Scientist: The target is ubiquitin-conjugating enzyme E2 W: MCHLFQQGEKFELEFNFGPNYPLESPQVIFVGNNVPIHPHIYSNGHICLDVLYNHWSPVQTVASICLSLQSMLSSCTKKEPPPDNATYVKTARANPKHTAWAFHDDTV

The starting design is an 86-residue minibinder: QETLPKSNRLRFELVFKNDGEAEFDFDIEPVIDFYFRHFKKLPPPTQKEFIKQFKKALKKLSSTSREGKFGRRLLKKLKKYVKEQQ

Predicted structure:
Amino acid sequence: MCHLFQQGEKFELEFNFGPNYPLESPQVIFVGNNVPIHPHIYSNGHICLDVLYNHWSPVQTVASICLSLQSMLSSCTKKEPPPDNATYVKTARANPKHTAWAFHDDTV
Amino acid sequence: QETLPKSNRLRFELVFKNDGEAEFDFDIEPVIDFYFRHFKKLPPPTQKEFIKQFKKALKKLSSTSREGKFGRRLLKKLKKYVKEQQ
């Protein structure tokens, strides 16, 4: 049970599909003025979710990605940014698929 | 919210409900059509493997959830398409 997010809170999500979708994952970012505060969501809207990167599979759909995001947000126990948020946001590109992600456990 | 763009972009809202569950505010039929357009570009062996894995994932969803209902609709369209290509 996670009640860290209030009823009626709204967050705008954007999917951008590249020419190689669905062989490659879409870009999925939070946009706008209200980005969720979560240990896997950077303040610039970038999302650290393995199904978008090292666990991407052509069987993932918009719905399955949304279910993964819903599960990630609902399982949150602390409303805090990633530990490296400030450093990441300072050097990040606008498109997280152009970022050289350094997941500690991001190999397939 | 705009309807699904003709470009490669979708935007919609995630809205938190009373029980702490997040819900996406999108129209499912345009999303199904958008997904189906991209599915058609996959090689036939990949399409068949996709359907196999999608069935496995769908079994993990509640049969009464929005996601389960969405997934069953999508699966039906995918299977029909693949059958018609044979």

Where do they meet?

Colleague: The binder's first strand pairs with the target's backbone from Gly8 to Phe17, while its second strand and helices lie against nearby loops and the target helix bearing Val62 and Cys66. All structures and binding outcomes here are computed, not measured.

Scientist: Round one swaps V15F and F70W. Binder Val15, on the first strand, touches target Lys10; binder Phe70, in the third helix, has no steady partner. Does the pair mature affinity?

Colleague: No, predicted affinity stays flat. Phe15 still meets target Lys10, and Trp70 reaches target Thr61 and Ala63 without evident benefit. The starting design remains the incumbent, our best so far.

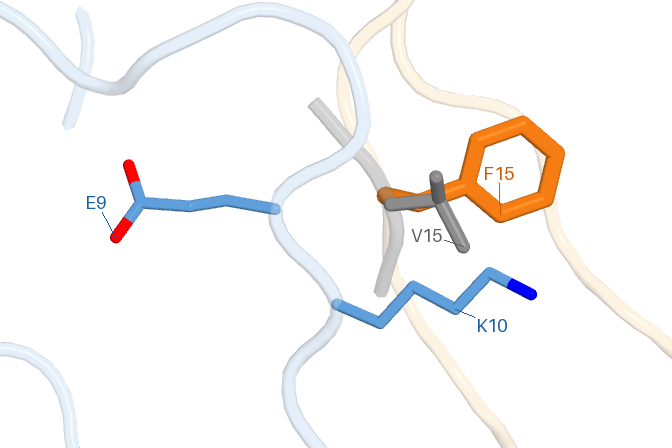
V15F beside target Glu9 and Lys10, with the old side chain gray, the new one orange and target residues blue. Only one of the repeated predictions is pictured each time, with dashes for its possible hydrogen bonds; the discussion ignores those that don't recur across predictions.

Scientist: R11Q and F12L alter the first strand. Arg11 forms salt bridges with target Glu12 and Glu14; Phe12 nestles against target Leu13, Phe15, Val62 and Cys66. Is binding tightened or loosened?

Colleague: Seemingly neither, in the model. Gln11 hydrogen-bonds to target Glu14, and Leu12 keeps the backbone pairing but packs only against target Phe15. Those substitutes apparently suffice.

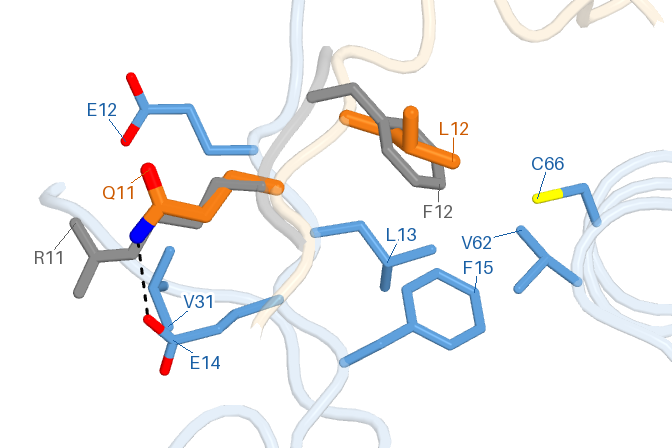
R11Q and F12L with target Glu12, Leu13, Glu14, Phe15, Val62 and Cys66.

Scientist: Binder Leu14 makes just a backbone hydrogen bond to target Phe11, and Glu67, in the third helix, touches target Leu67. Do L14M and E67V weaken or strengthen the grip?

Colleague: They strengthen the predicted grip, and both join the incumbent. Met14 adds packing against target Phe11, Phe30 and Leu73, while Val67 meets target Ala63. Flexible methionine may fill a hydrophobic recess, though valine could also suit its nonpolar surroundings better than glutamate.

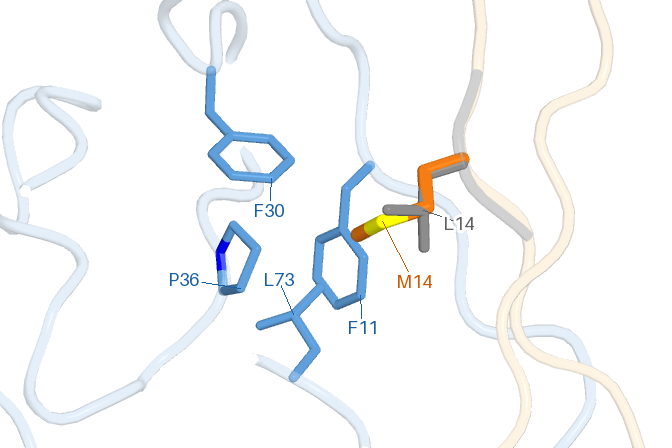
L14M among target Phe11, Phe30, Pro36 and Leu73.

Scientist: Binder Phe16 contacts target Phe5, Phe11 and Leu73; Phe24, on the second strand, contacts target Leu13, Cys66 and Gln70. With F16R and F24M, is affinity gained or lost against the incumbent?

Colleague: It is predicted to be lost. No reliable pose emerges, so the new contacts are unknown. Putting a charge among hydrophobic residues is one plausible cause.

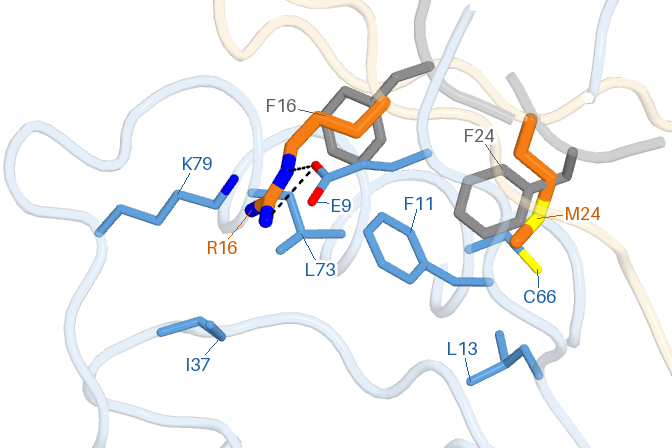
F16R and F24M with target Glu9, Phe11, Leu13, Cys66 and Leu73.

Scientist: Binder Leu10 pairs with target Phe15 and touches target Val62, near binder Phe12's hydrophobic patch. Are L10Y and F12L likely to harm binding?

Colleague: No, they are predicted to be neutral. Tyr10 preserves those contacts, and Leu12 retains target Leu13, Phe15 and Cys66, suggesting leucine covers enough of the patch.

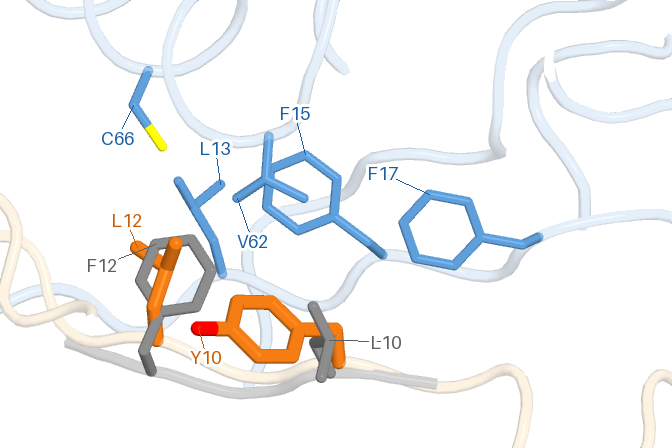
L10Y and F12L with target Leu13, Phe15, Phe17, Val62 and Cys66.

Scientist: Next come M14Y and D19H. Met14 sits against target Phe11, Phe30 and Leu73; loop residue Asp19 grazes target His3. Stronger or weaker?

Colleague: About equal, as modelled. Tyr14 trades target Phe30 for Leu13 and hydrogen-bonds to the target's Gln70 backbone, perhaps an even exchange. His19 only brushes target Gln7.

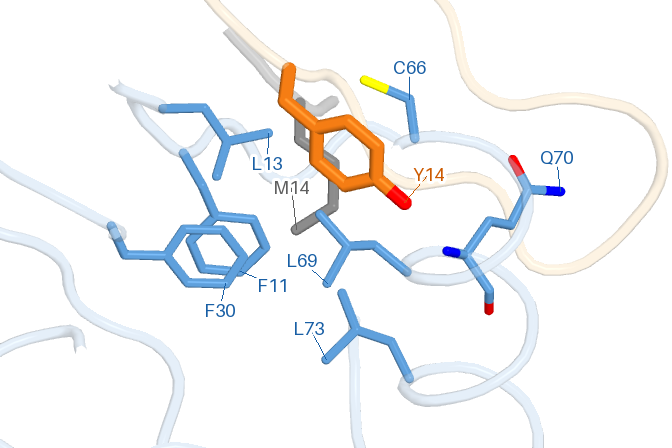
M14Y with target Phe11, Leu13, Phe30, Gln70 and Leu73.

Scientist: In the binder's second helix, Phe50 covers target Pro22, Pro58 and Val59, and Phe54 meets target Thr61. Would F50Q with F54T mature affinity?

Colleague: No, predicted affinity erodes sharply, and the binder cannot be placed with confidence. Smaller polar side chains probably cannot replace the rings' nonpolar packing.

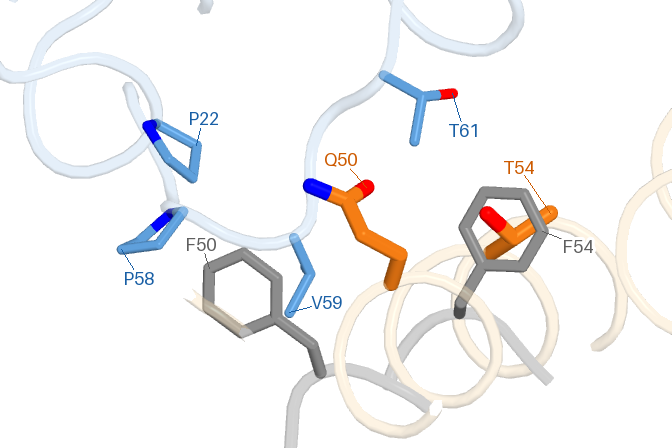
F50Q and F54T laid onto the earlier design's pose, beside target Pro22, Pro58, Val59 and Thr61.

Scientist: Binder Asn18, on the first strand, skims target Gln7; His38, in the first helix, rests on target Tyr21. Do N18H and H38Y tighten or loosen binding?

Colleague: Neither, by the look of the prediction. His18 packs against target Gln7 and Tyr38 against target Tyr21, so the larger side chains find no new partners.

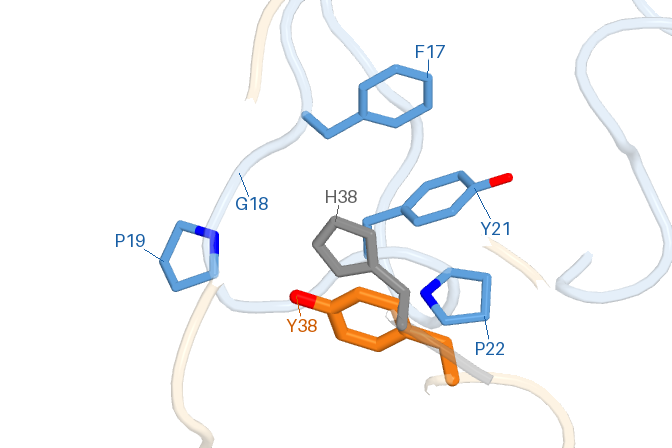
H38Y near target Phe17, Tyr21 and Pro22.

Scientist: Binder Phe34, in the first helix, contacts target Phe17; Gly71, in the third, has no lasting contact. What do F34M and G71D do to the grip?

Colleague: They strengthen it greatly in the prediction, and both are carried forward. Met34 keeps target Phe17, Asp71 hydrogen-bonds to target Thr61, and binder Phe50 gains target Leu23. The new bond may anchor the helix, but the two swaps' contributions cannot be separated.

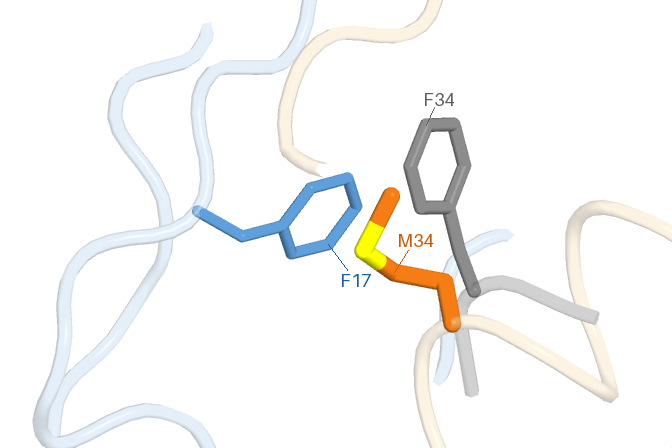
F34M beside target Phe17.

Scientist: On the first strand, Glu13 touches target Lys10, and Phe16 touches target Phe5, Phe11 and Leu73. Does a variant with E13L and F16Y gain or lose affinity?

Colleague: It gains predicted affinity and becomes the incumbent. Binder Leu13 lies against target Glu12; Tyr16 keeps its backbone bonds and packs against target Phe5 and Gln6. Leucine may favor the strand, and tyrosine may suit a partly polar edge.

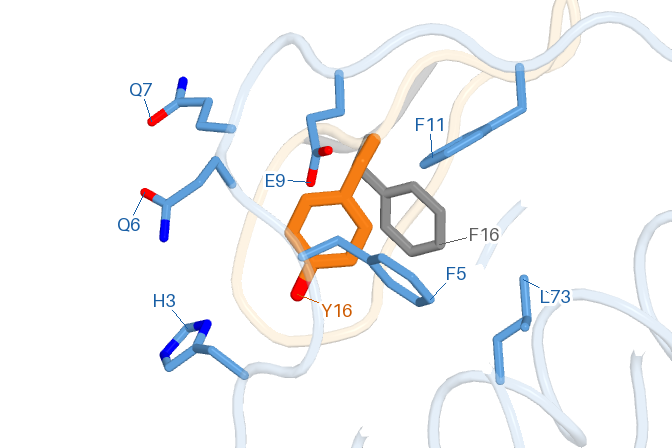
F16Y with target Phe5, Gln6, Glu9, Phe11 and Leu73.

Scientist: Binder Phe12 still spans target Leu13, Phe15, Val62 and Cys66, while Phe54 covers target Val59 and Thr61. Are F12V and F54L likely harmful?

Colleague: Yes, the predicted harm is large. Val12's side chain reaches only target Phe15, and Leu54 scarcely meets target Thr61. Thinning two hydrophobic contacts together probably costs too much.

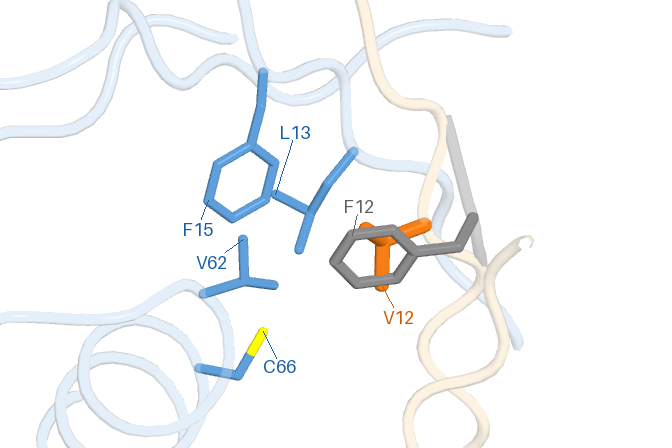
F12V with target Leu13, Phe15, Val62 and Cys66.

Scientist: N8Q changes a loop residue whose backbone bonds to target Phe17, and F12A replaces that same Phe12 ring. Stronger or weaker?

Colleague: Far weaker, as computed. Both backbone bonds survive, but Ala12 packs only against target Phe15 and the binder shifts. Alanine is probably too small for this patch.

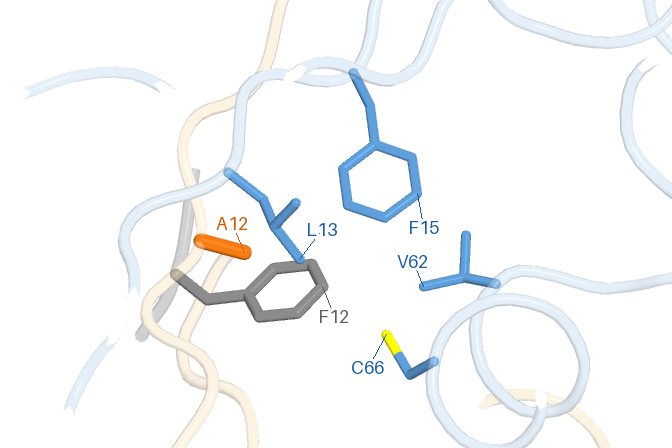
F12A with target Leu13, Phe15, Val62 and Cys66.

Scientist: Binder Leu10 now leans on target Phe17, and Phe24 on target Leu13, Cys66 and Gln70. Would L10Y with F24H count as affinity maturation?

Colleague: No, modelled affinity falls steeply. Tyr10 keeps its contacts, but His24 finds no steady partner and the pose moves. Since L10Y was tolerated earlier, the more polar histidine is the likelier cause.

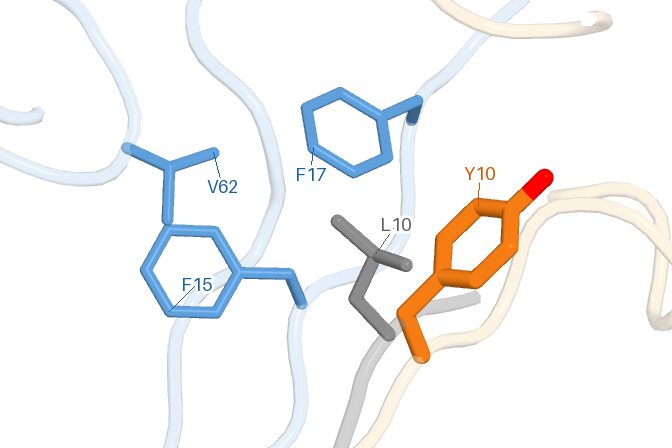
L10Y with target Phe15, Phe17 and Val62.

Scientist: In the binder's loops, Asn8 bonds to target Phe17 and Asp19 now touches target Met1. With N8T and D19F, is binding tightened or loosened?

Colleague: Greatly loosened, the prediction suggests. Thr8 keeps the backbone bond, while Phe19 meets target Cys66, Leu67 and Gln70 in a shifted pose. Binder Met14 loses its packing against target Phe11 and Leu73, so the new ring may favor a competing arrangement.

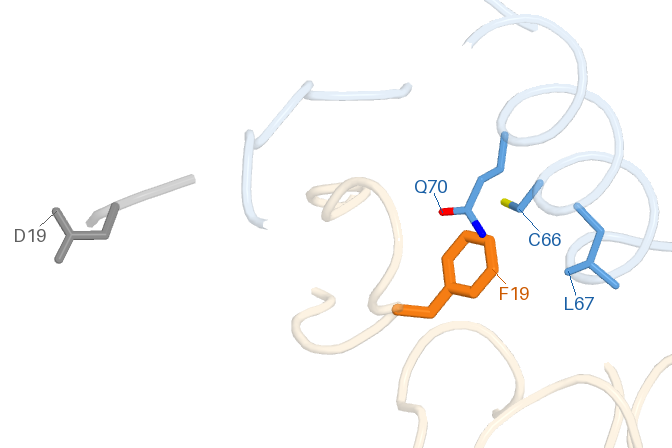
D19F with target Cys66, Leu67 and Gln70, the old binder laid onto the new pose.

Scientist: Binder Leu13 contacts target Glu12, and Gln53, in the second helix, grazes target Val59. Do L13M and Q53M weaken or strengthen the grip?

Colleague: Neither, the predicted grip is essentially unchanged. Met13 spreads across target Lys10, Phe11 and Glu12, and Met53 across target Pro58 and Val59. The contacts don't explain why this brings no gain.

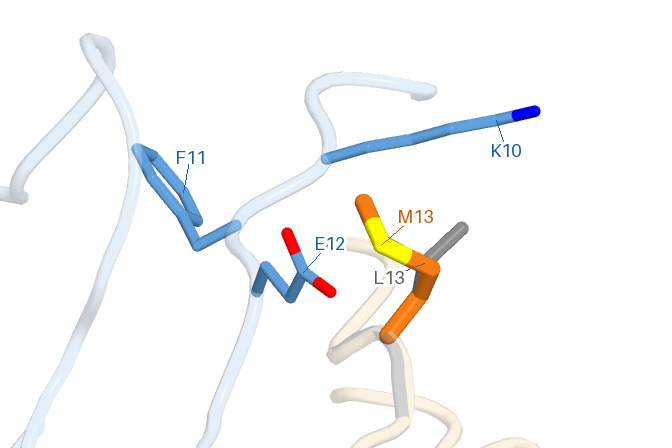
L13M beside target Lys10, Phe11 and Glu12.

Scientist: Binder Asn18 currently lacks a steady partner, while Phe24 holds target Leu13, Cys66 and Gln70. Do N18D and F24I gain or lose affinity?

Colleague: Neither; computed affinity is conserved. Asp18 hydrogen-bonds to target Gln7, and Ile24 keeps the ring's partners while adding target Leu69. Isoleucine seems an adequate replacement in this pairing.

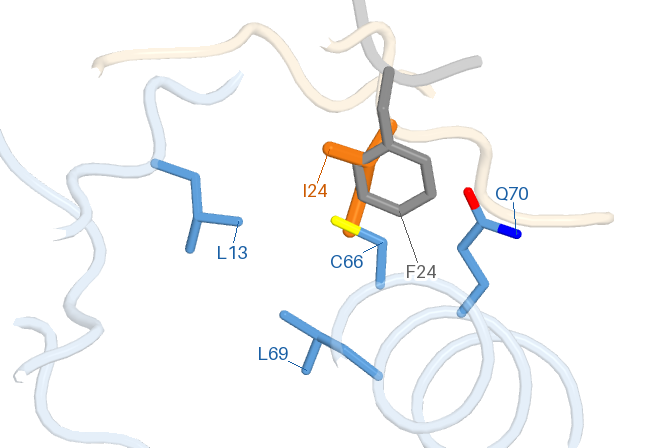
F24I with target Leu13, Cys66, Leu69 and Gln70.

Scientist: F12V and F24L replace two binder rings that both touch target Leu13 and Cys66. Is that likely to hurt?

Colleague: Yes, binding is expected to suffer. Val12 packs only against target Phe15, and Leu24 against target Ala63 and Cys66. Neither side chain now covers target Leu13, which may explain the loss.

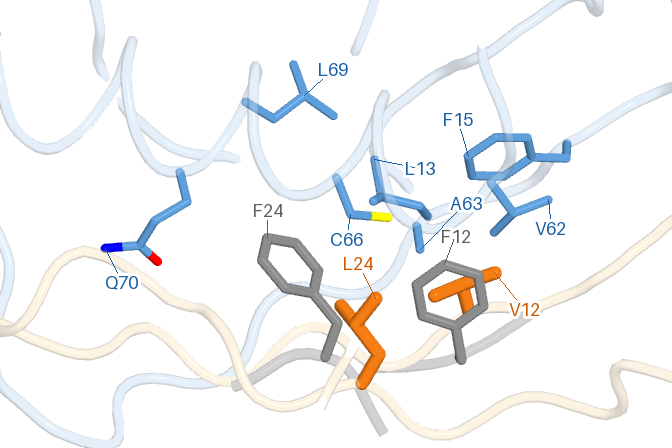
F12V and F24L with target Leu13, Phe15, Ala63, Cys66 and Gln70.

Scientist: Take L10A and F54L, where Leu10 rests on target Phe17 and Phe54 on target Val59 and Thr61. Stronger or weaker?

Colleague: Much weaker, in the model. Ala10 keeps only its backbone bond, and Leu54 hardly reaches target Thr61. Strand pairing apparently cannot make up for the missing hydrophobic bulk.

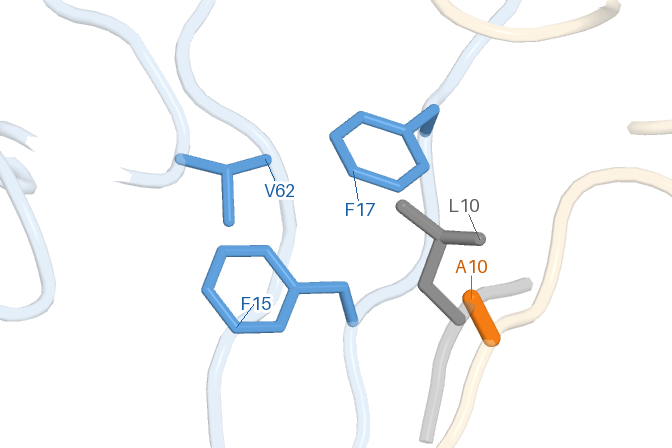
L10A with target Phe15, Phe17 and Val62.

Scientist: Binder Val15 touches target Gly8 and Lys10; Val67 touches target Ala63, Ser64 and Leu67. Would V15S with V67I mature affinity?

Colleague: No, it erodes predicted affinity. Ser15 only skims target Glu9 and Lys10, Ile67 loses target Ala63, and binder Asp71 loses its bond to target Thr61. Serine may support the strand less well, or isoleucine may nudge the helix.

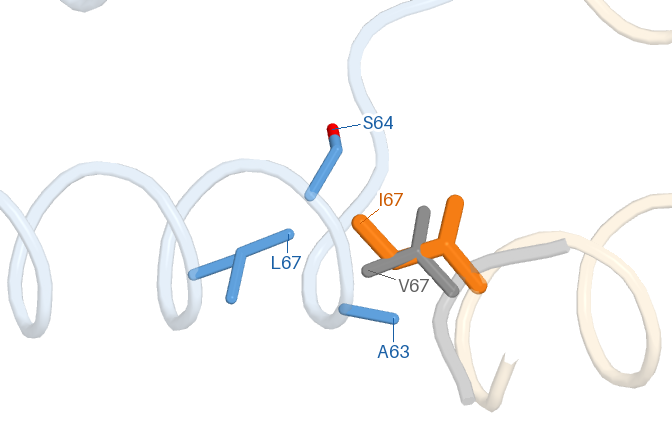
V67I beside target Ala63, Ser64 and Leu67.

Scientist: Which design is best overall?

Colleague: The incumbent carrying E13L, L14M, F16Y, F34M, E67V and G71D, predicted to bind far better than the start: QETLPKSNRLRFLMVYKNDGEAEFDFDIEPVIDMYFRHFKKLPPPTQKEFIKQFKKALKKLSSTSRVGKFDRRLLKKLKKYVKEQQ

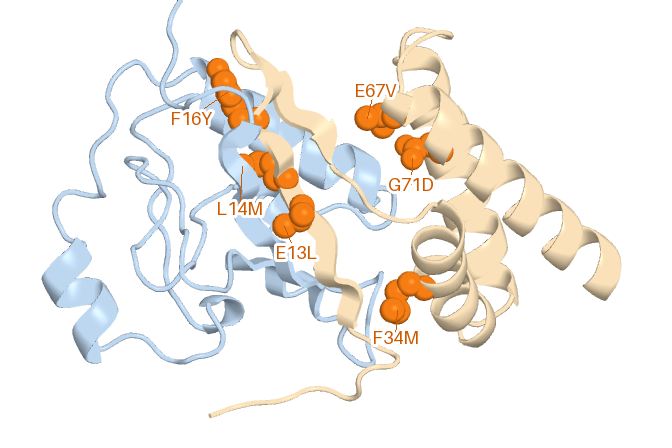
The whole final complex, with the target pale blue, the binder pale orange and side chains that differ from the start as orange spheres.

Scientist: So what does this target want from a binder?

Colleague: The predictions favor a paired strand backed by substantial hydrophobic side chains. On the binder, that means leucine or tyrosine at 10, phenylalanine or leucine at 12, methionine or tyrosine at 14, and phenylalanine or isoleucine at 24, with Phe50 and Phe54 covering the target's loops. They also favor binder Leu13 with Tyr16, Val67 against the target helix, and Met34 with Asp71, which bonds to target Thr61. Those gains came in pairs, so individual credit is uncertain.

They disfavor variants that shrink binder position 10 to alanine, 12 to valine or alanine, or 54 to leucine or threonine. Binder Ser15, Arg16, His24 and Gln50, all polar replacements for hydrophobic residues, also appear in losing pairs, as does Phe19 in the loop. Extra contacts alone often leave predicted binding unchanged, so preserving the hydrophobic packing around the paired strand comes first.